Variants of a minibinder against Rubrobacter xylanophilus acylphosphatase

The target was acylphosphatase from Rubrobacter xylanophilus.

Target sequence: MCCRRVFRLSHRKEGMESARQTKRVRVYVSGRVQGVFFRDSTRERAERLGVSGWVRNLPDGRVEAVFEGEAGAVDELVRWCHEGPPHARVEGVEVEEEPASGGARGFEVR

Starting binder sequence: PPPLPPAERRRRYEEFLAAGRRLARERHGRDLEGLSREELERVLRQFFDPRTIEENRRRYLAP

Computed backbone of the complex, before any changes:
């Protein structure tokens, strides 16, 4: 089973694409970011980019999200988080990379 | 962030509604100018996650 590392592959998902093509990040957005449709705007853009995950408001005033999908699309969504929707004032974006789960589908507001 | 003063809460809620109106136009091609606040909130619940509207009413409308 060892060198079969190659395999397990029968799992198409991870065996076919390296973890590099599927990227998962956790993002914390700070600033004036709640009450400005940040979550809905994140979902809309994630859906257009084909990125899965979720977004929620935190009690401390930040927005927390998880993005999983094609690395370029995930990076673009993170880039957008630095701007946010029209009435947001983003003061910072913290990004933590996580191991891809491979199971996320769709994008939801939590 | 800490609780906002009442006047600032009202201003933030108006900005929220304005943002919703703009997004409805951009996403759905719908012009929601001229609606009362109640009408606008009702339509926004149809286009966006209803929890977003409910949470912002609770956060920004006076206790």

All structures and outcomes reflect a computational model's view of the interface, and none was measured in a laboratory.

1. Scoring Phe48Arg/Arg51Trp suggested far poorer binding than for the starting design, which remained the parent. Binder loop residue Phe48 had rested against target Phe37 and Asp40, and Arg51, in helix 3, had hydrogen-bonded to the backbone of target Val109. The variant could not be placed reliably on the target. Replacing an aromatic contact with a charged group may have been costly, but the two changes were not separated.

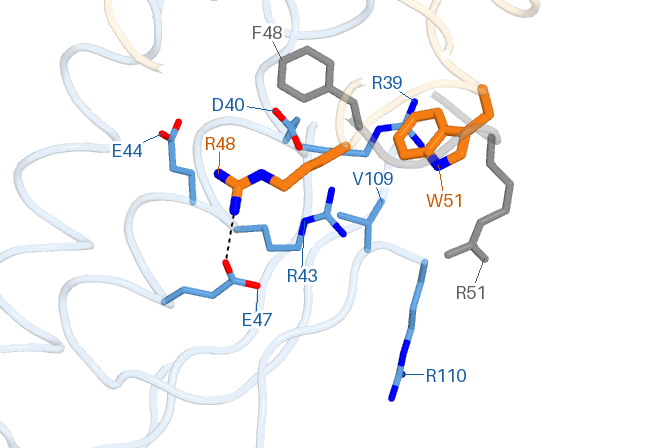
Phe48Arg/Arg51Trp near target Asp40, Arg43 and Val109, with old side chains in gray, new ones in orange and target residues in blue. The close-ups each come from a single predicted structure, whose polar contacts are dashed; the text goes by what most predictions agree on, which may be fewer bonds.

2. Ala19Val/Arg27Asn was likely a major setback and was discarded. In the parent's helix 1, Ala19 lay against target Phe37 and His87, and Arg27 against target Glu44. No dependable binding mode emerged. Branched valine may have crowded a site suited to alanine, or the shorter, neutral asparagine may have served less well beside the glutamate.

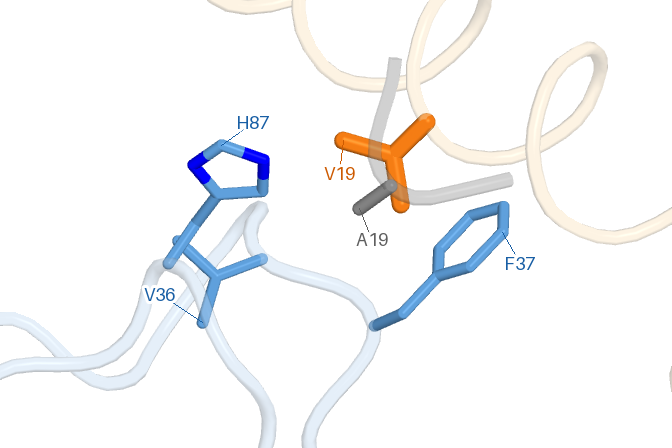
Ala19Val with target Val36, Phe37 and His87.

3. According to the structural model, Glu15Trp/Ile53Leu probably decreased binding, and the parent was kept. Glu15, in binder helix 1, had formed a salt bridge with target Arg32, which tryptophan only grazed. Position 53, in helix 3, lost its marginal contact with target Phe37. Binder Arg12 and Arg22 also lost contact with target Arg32 and Pro86, respectively, although binder Asp49 gained a salt bridge to target Arg43. The missing Glu15 charge pair was a plausible cost.

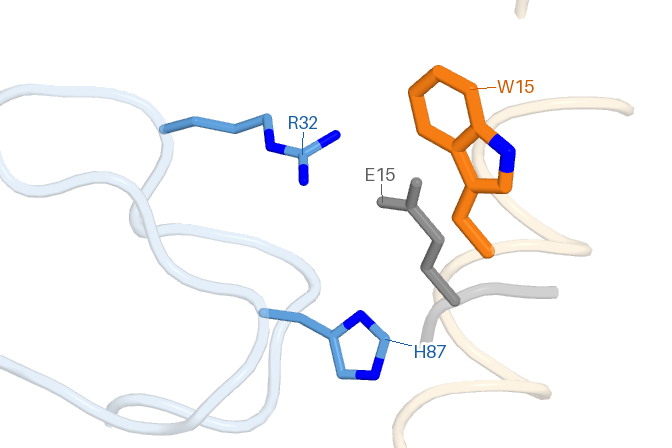
Glu15Trp with target Arg32 and His87.

4. Scoring Phe48Leu/Arg51Met suggested much weaker binding, and neither change was retained. The model found no convincing arrangement of the complex. Leucine kept binder position 48 hydrophobic but removed the ring that had met target Phe37, while methionine's side chain could not donate a hydrogen bond to target Val109. Either loss could have contributed.

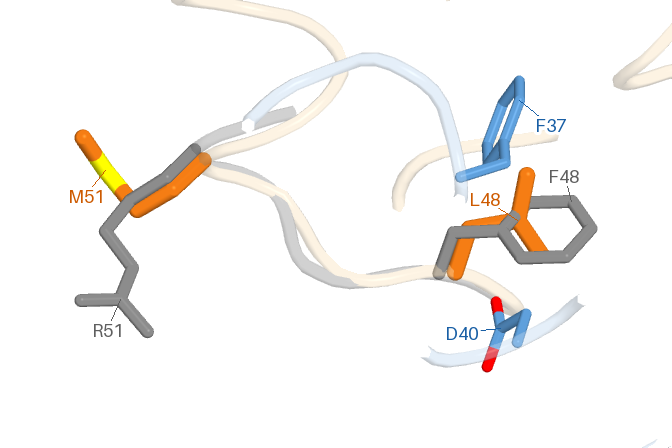
Phe48Leu/Arg51Met with target Phe37 and Asp40, the parent overlaid on the variant's pose.

5. Arg22Trp/Arg51Asp was likely neutral, so the parent stayed. Tryptophan, in binder helix 1, leaned on target Pro86 as arginine had. Asp51 made no persistent contact, so the bond to target Val109 disappeared, as did the hydrogen bonds from binder Asp49 and Thr52 to target Asp40. Arg51 thus appeared dispensable, unless the tryptophan compensated. This pointed tentatively to Phe48 as the more important loss in variants 1 and 4.

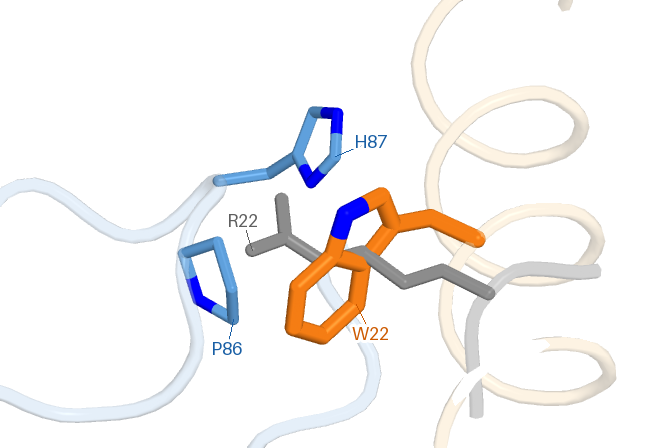
Arg22Trp with target Pro86 and His87.

6. According to the model, Arg12Tyr/Leu23Ile decreased binding, and it was set aside. In the parent's helix 1, Arg12 had touched target Arg32 despite their shared positive charge, and Leu23 had contacted target Phe37. The variant's placement was uncertain. Isoleucine branches nearer the backbone than leucine and may have fitted the ring less well, but the tyrosine could equally have been responsible.

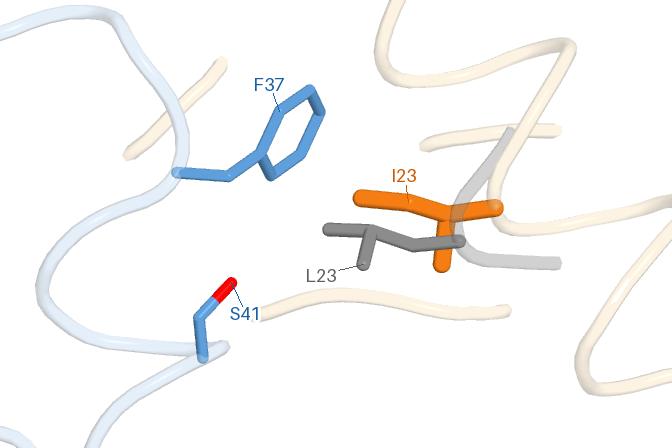
Leu23Ile with target Phe37 and Ser41.

7. Leu35Ala/Arg59Ala was likely a large improvement and became the parent. Binder loop position 35 had no lasting target contact before or after, while the change at position 59, in helix 3, removed a hydrogen bond to target Gln34. The contacts did not explain the gain, and neither alanine could be credited alone.

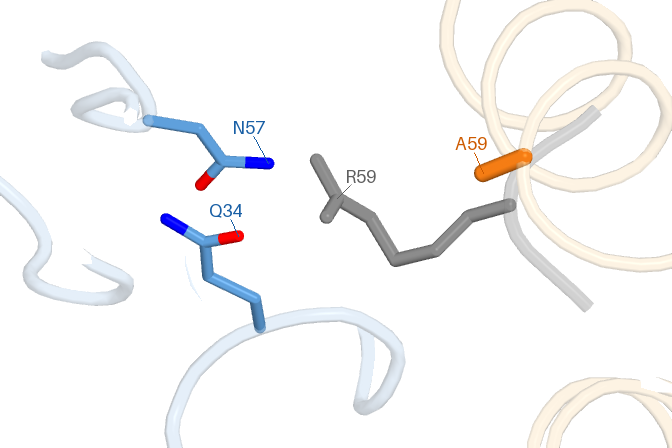
Arg59Ala with target Gln34 and Asn57.

8. Scoring Ala19Tyr/Glu55Asp suggested far poorer binding than for the new parent, which was kept. Binder Ala19 had nestled among target Val36, Phe37 and His87, and Glu55, in helix 3, had formed a salt bridge with target Arg39. No trustworthy pose was obtained. Tyrosine, like valine earlier, may have been too large for the site, and aspartate preserved the charge at position 55 but shortened its reach.

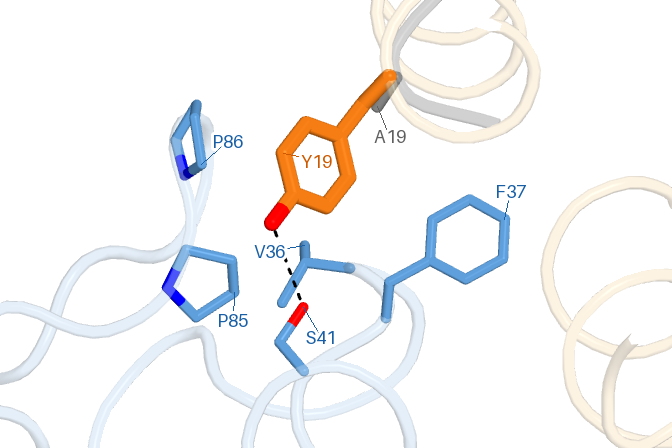
Ala19Tyr with target Val36, Phe37 and Pro86, the parent overlaid on the variant's pose.

9. Ser36Thr/Arg51Glu was likely a severe setback and was dropped. Binder loop residue Ser36 had made no regular target contact, whereas Arg51 had bonded to the backbone of target Val109. The model could not settle on a placement. Because an acidic residue at position 51 had been tolerated in variant 5, neither charge reversal nor loss of that bond readily explained the result.

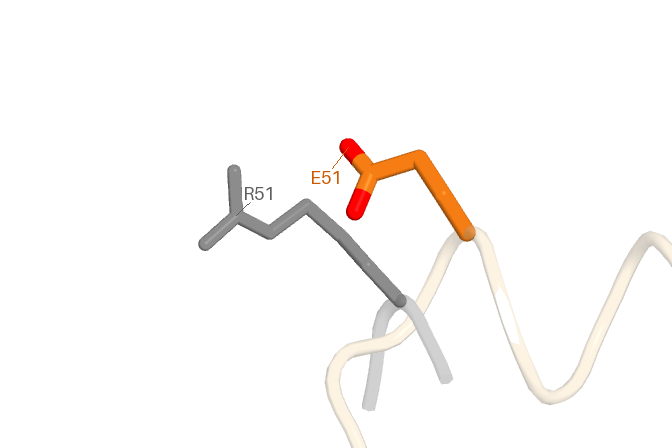
Arg51Glu, with the parent overlaid on the variant's pose.

10. According to the structural model, Arg12Tyr/Asp49Asn greatly decreased binding, leaving the parent in place. Binder Arg12 had sat near target Arg32, and loop residue Asp49 had hydrogen-bonded through its backbone to target Asp40. The variant's binding mode was unresolved. Asparagine could in principle keep a backbone bond, so any harm from it may have involved the loop's shape. Both variants containing Arg12Tyr fared poorly, but neither isolated it.

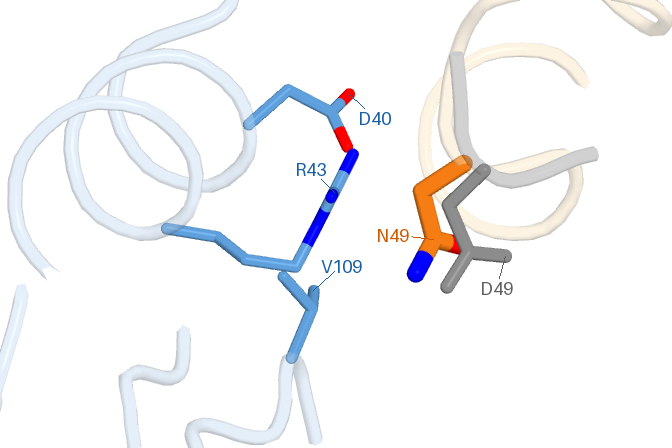
Asp49Asn with target Asp40, Arg43 and Val109.

11. Scoring Arg22Ala/Thr52Asp suggested slightly better binding, and both changes were carried forward. Binder Ala22 kept the contact with target Pro86 but not His87. In helix 3, Thr52 had touched target Phe37 and hydrogen-bonded to target Asp40; aspartate instead formed a salt bridge with target Arg39. Binder Arg27 gained a salt bridge to target Asp40 while approaching the like-charged target Arg43. The hydrogen bonds from binder Asp49 and Arg51 were lost, along with Ala19's contact with target Phe37. The new charge pairs may have narrowly outweighed these losses.

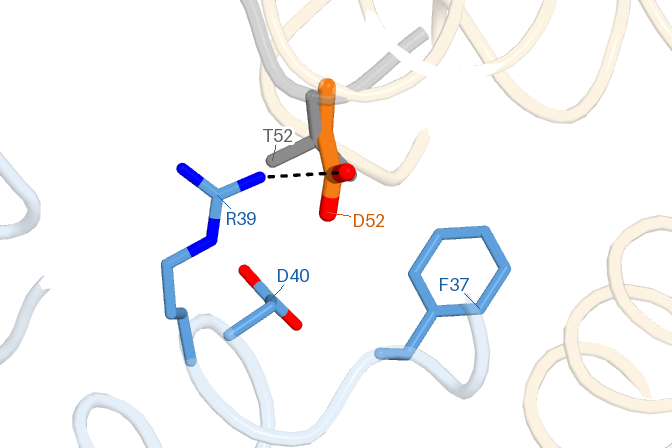
Thr52Asp with target Phe37, Arg39 and Asp40.

12. Ala35Leu/Ala59Arg was likely a wash, and the alanines were retained. Binder Leu35 again had no stable target contact, and Arg59 recovered its hydrogen bond to target Gln34. Binder Ala19, Leu23 and Arg27 gained contacts with target Phe37, Pro85 and Ser41, respectively, while Arg12 lost contact with target Arg32. Reversing variant 7 therefore did not undo its large predicted gain, suggesting that the pair's effect depended on the surrounding sequence.

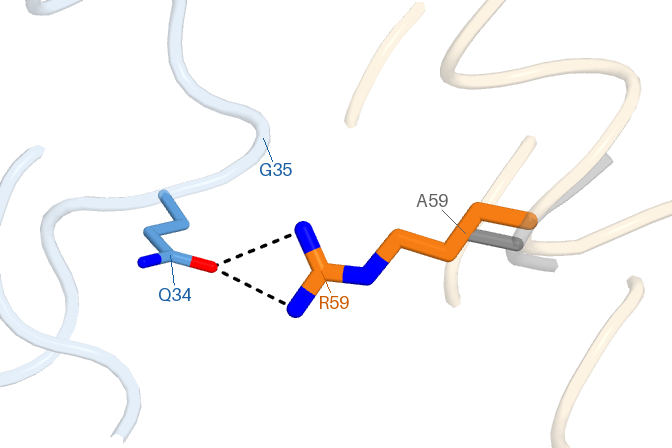
Ala59Arg with target Gln34 and Gly35.

13. In the structural model, Phe16Ile/Gly20Phe sharply decreased binding, and it was not adopted. In binder helix 1, Phe16 had covered target Gly35 and Phe37, and Gly20 had just brushed the latter. The variant lacked a credible docked position. Isoleucine may have been a poor substitute for a flat ring over the target glycine, and a bulky residue at position 20 may have taken space needed by target Phe37.

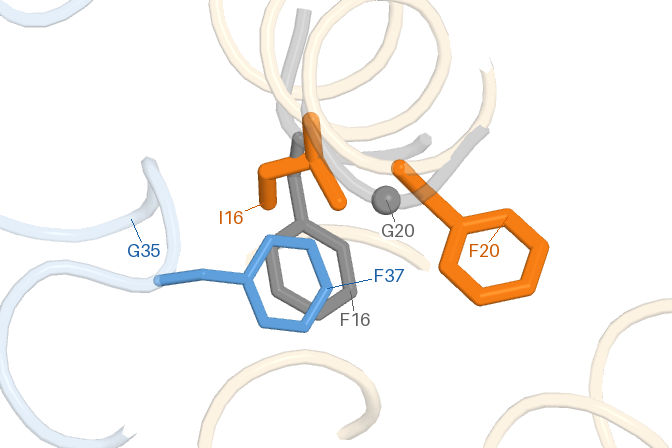
Phe16Ile/Gly20Phe with target Gly35 and Phe37.

14. Scoring Arg30Val/Ile53Val suggested better binding, and the variant became the parent. Binder loop position 30 had no sustained target contact in either form, and shortening Ile53 removed its contact with target Phe37. Elsewhere, binder Glu26 came against target Pro86, binder Asp49 and Arg51 regained their hydrogen bonds to target Asp40 and Val109, and binder Arg12 stopped pressing on target Arg32. The benefit may have come indirectly, through a small shift in how the binder sat.

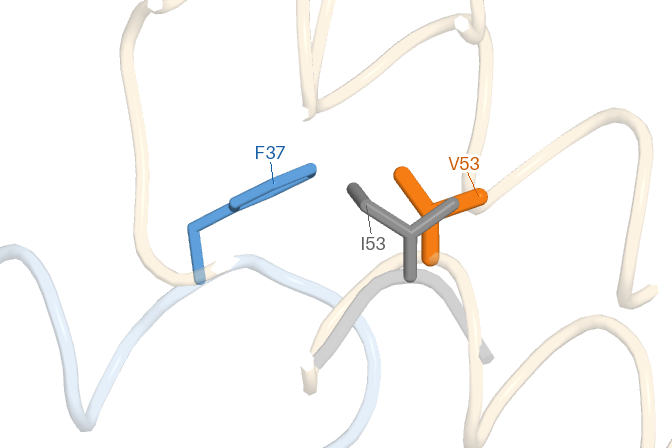
Ile53Val with target Phe37.

The best design was variant 14, which carried Arg22Ala/Arg30Val/Leu35Ala/Thr52Asp/Ile53Val/Arg59Ala. It was predicted to bind far better than the starting design, and its interface was modelled with confidence.

Final binder sequence: PPPLPPAERRRRYEEFLAAGRALARERHGVDLEGASREELERVLRQFFDPRDVEENRRAYLAP

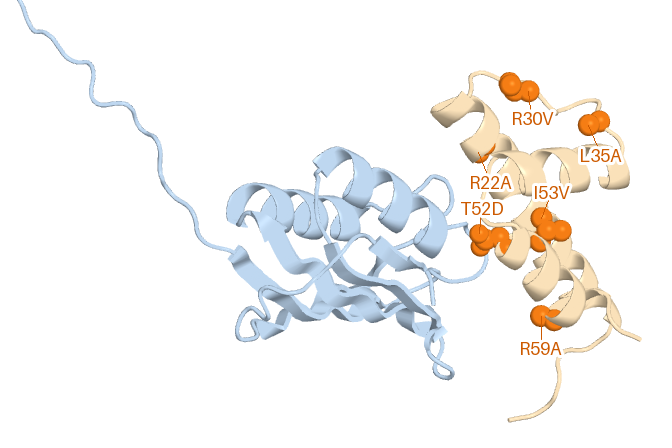
The final complex, with the target in pale blue, the binder in pale orange and side chains that differ from the start as orange spheres.

Overall, the predictions favored a hydrophobic cradle around target Phe37, formed by binder Phe16, Ala19, Leu23, Leu44 and Phe48. The preferred pattern had aromatic rings at positions 16 and 48, very small residues at 19 and 20, and leucine at 23. Around this core, they favored acidic binder residues facing target arginines, with Glu15 at Arg32 and both Asp52 and Glu55 at Arg39, plus binder Arg27 beside target Asp40 and Glu44. Alanine sufficed at binder position 22 against target Pro86, and the hydrogen bonds from positions 51 and 59 appeared optional.

The predictions argued against removing the core rings, enlarging positions 19 or 20, shortening or neutralizing the salt-bridging side chains, and introducing tyrosine at 12 or asparagine at 49. Because every variant combined two changes, these preferences for individual positions remain inferences.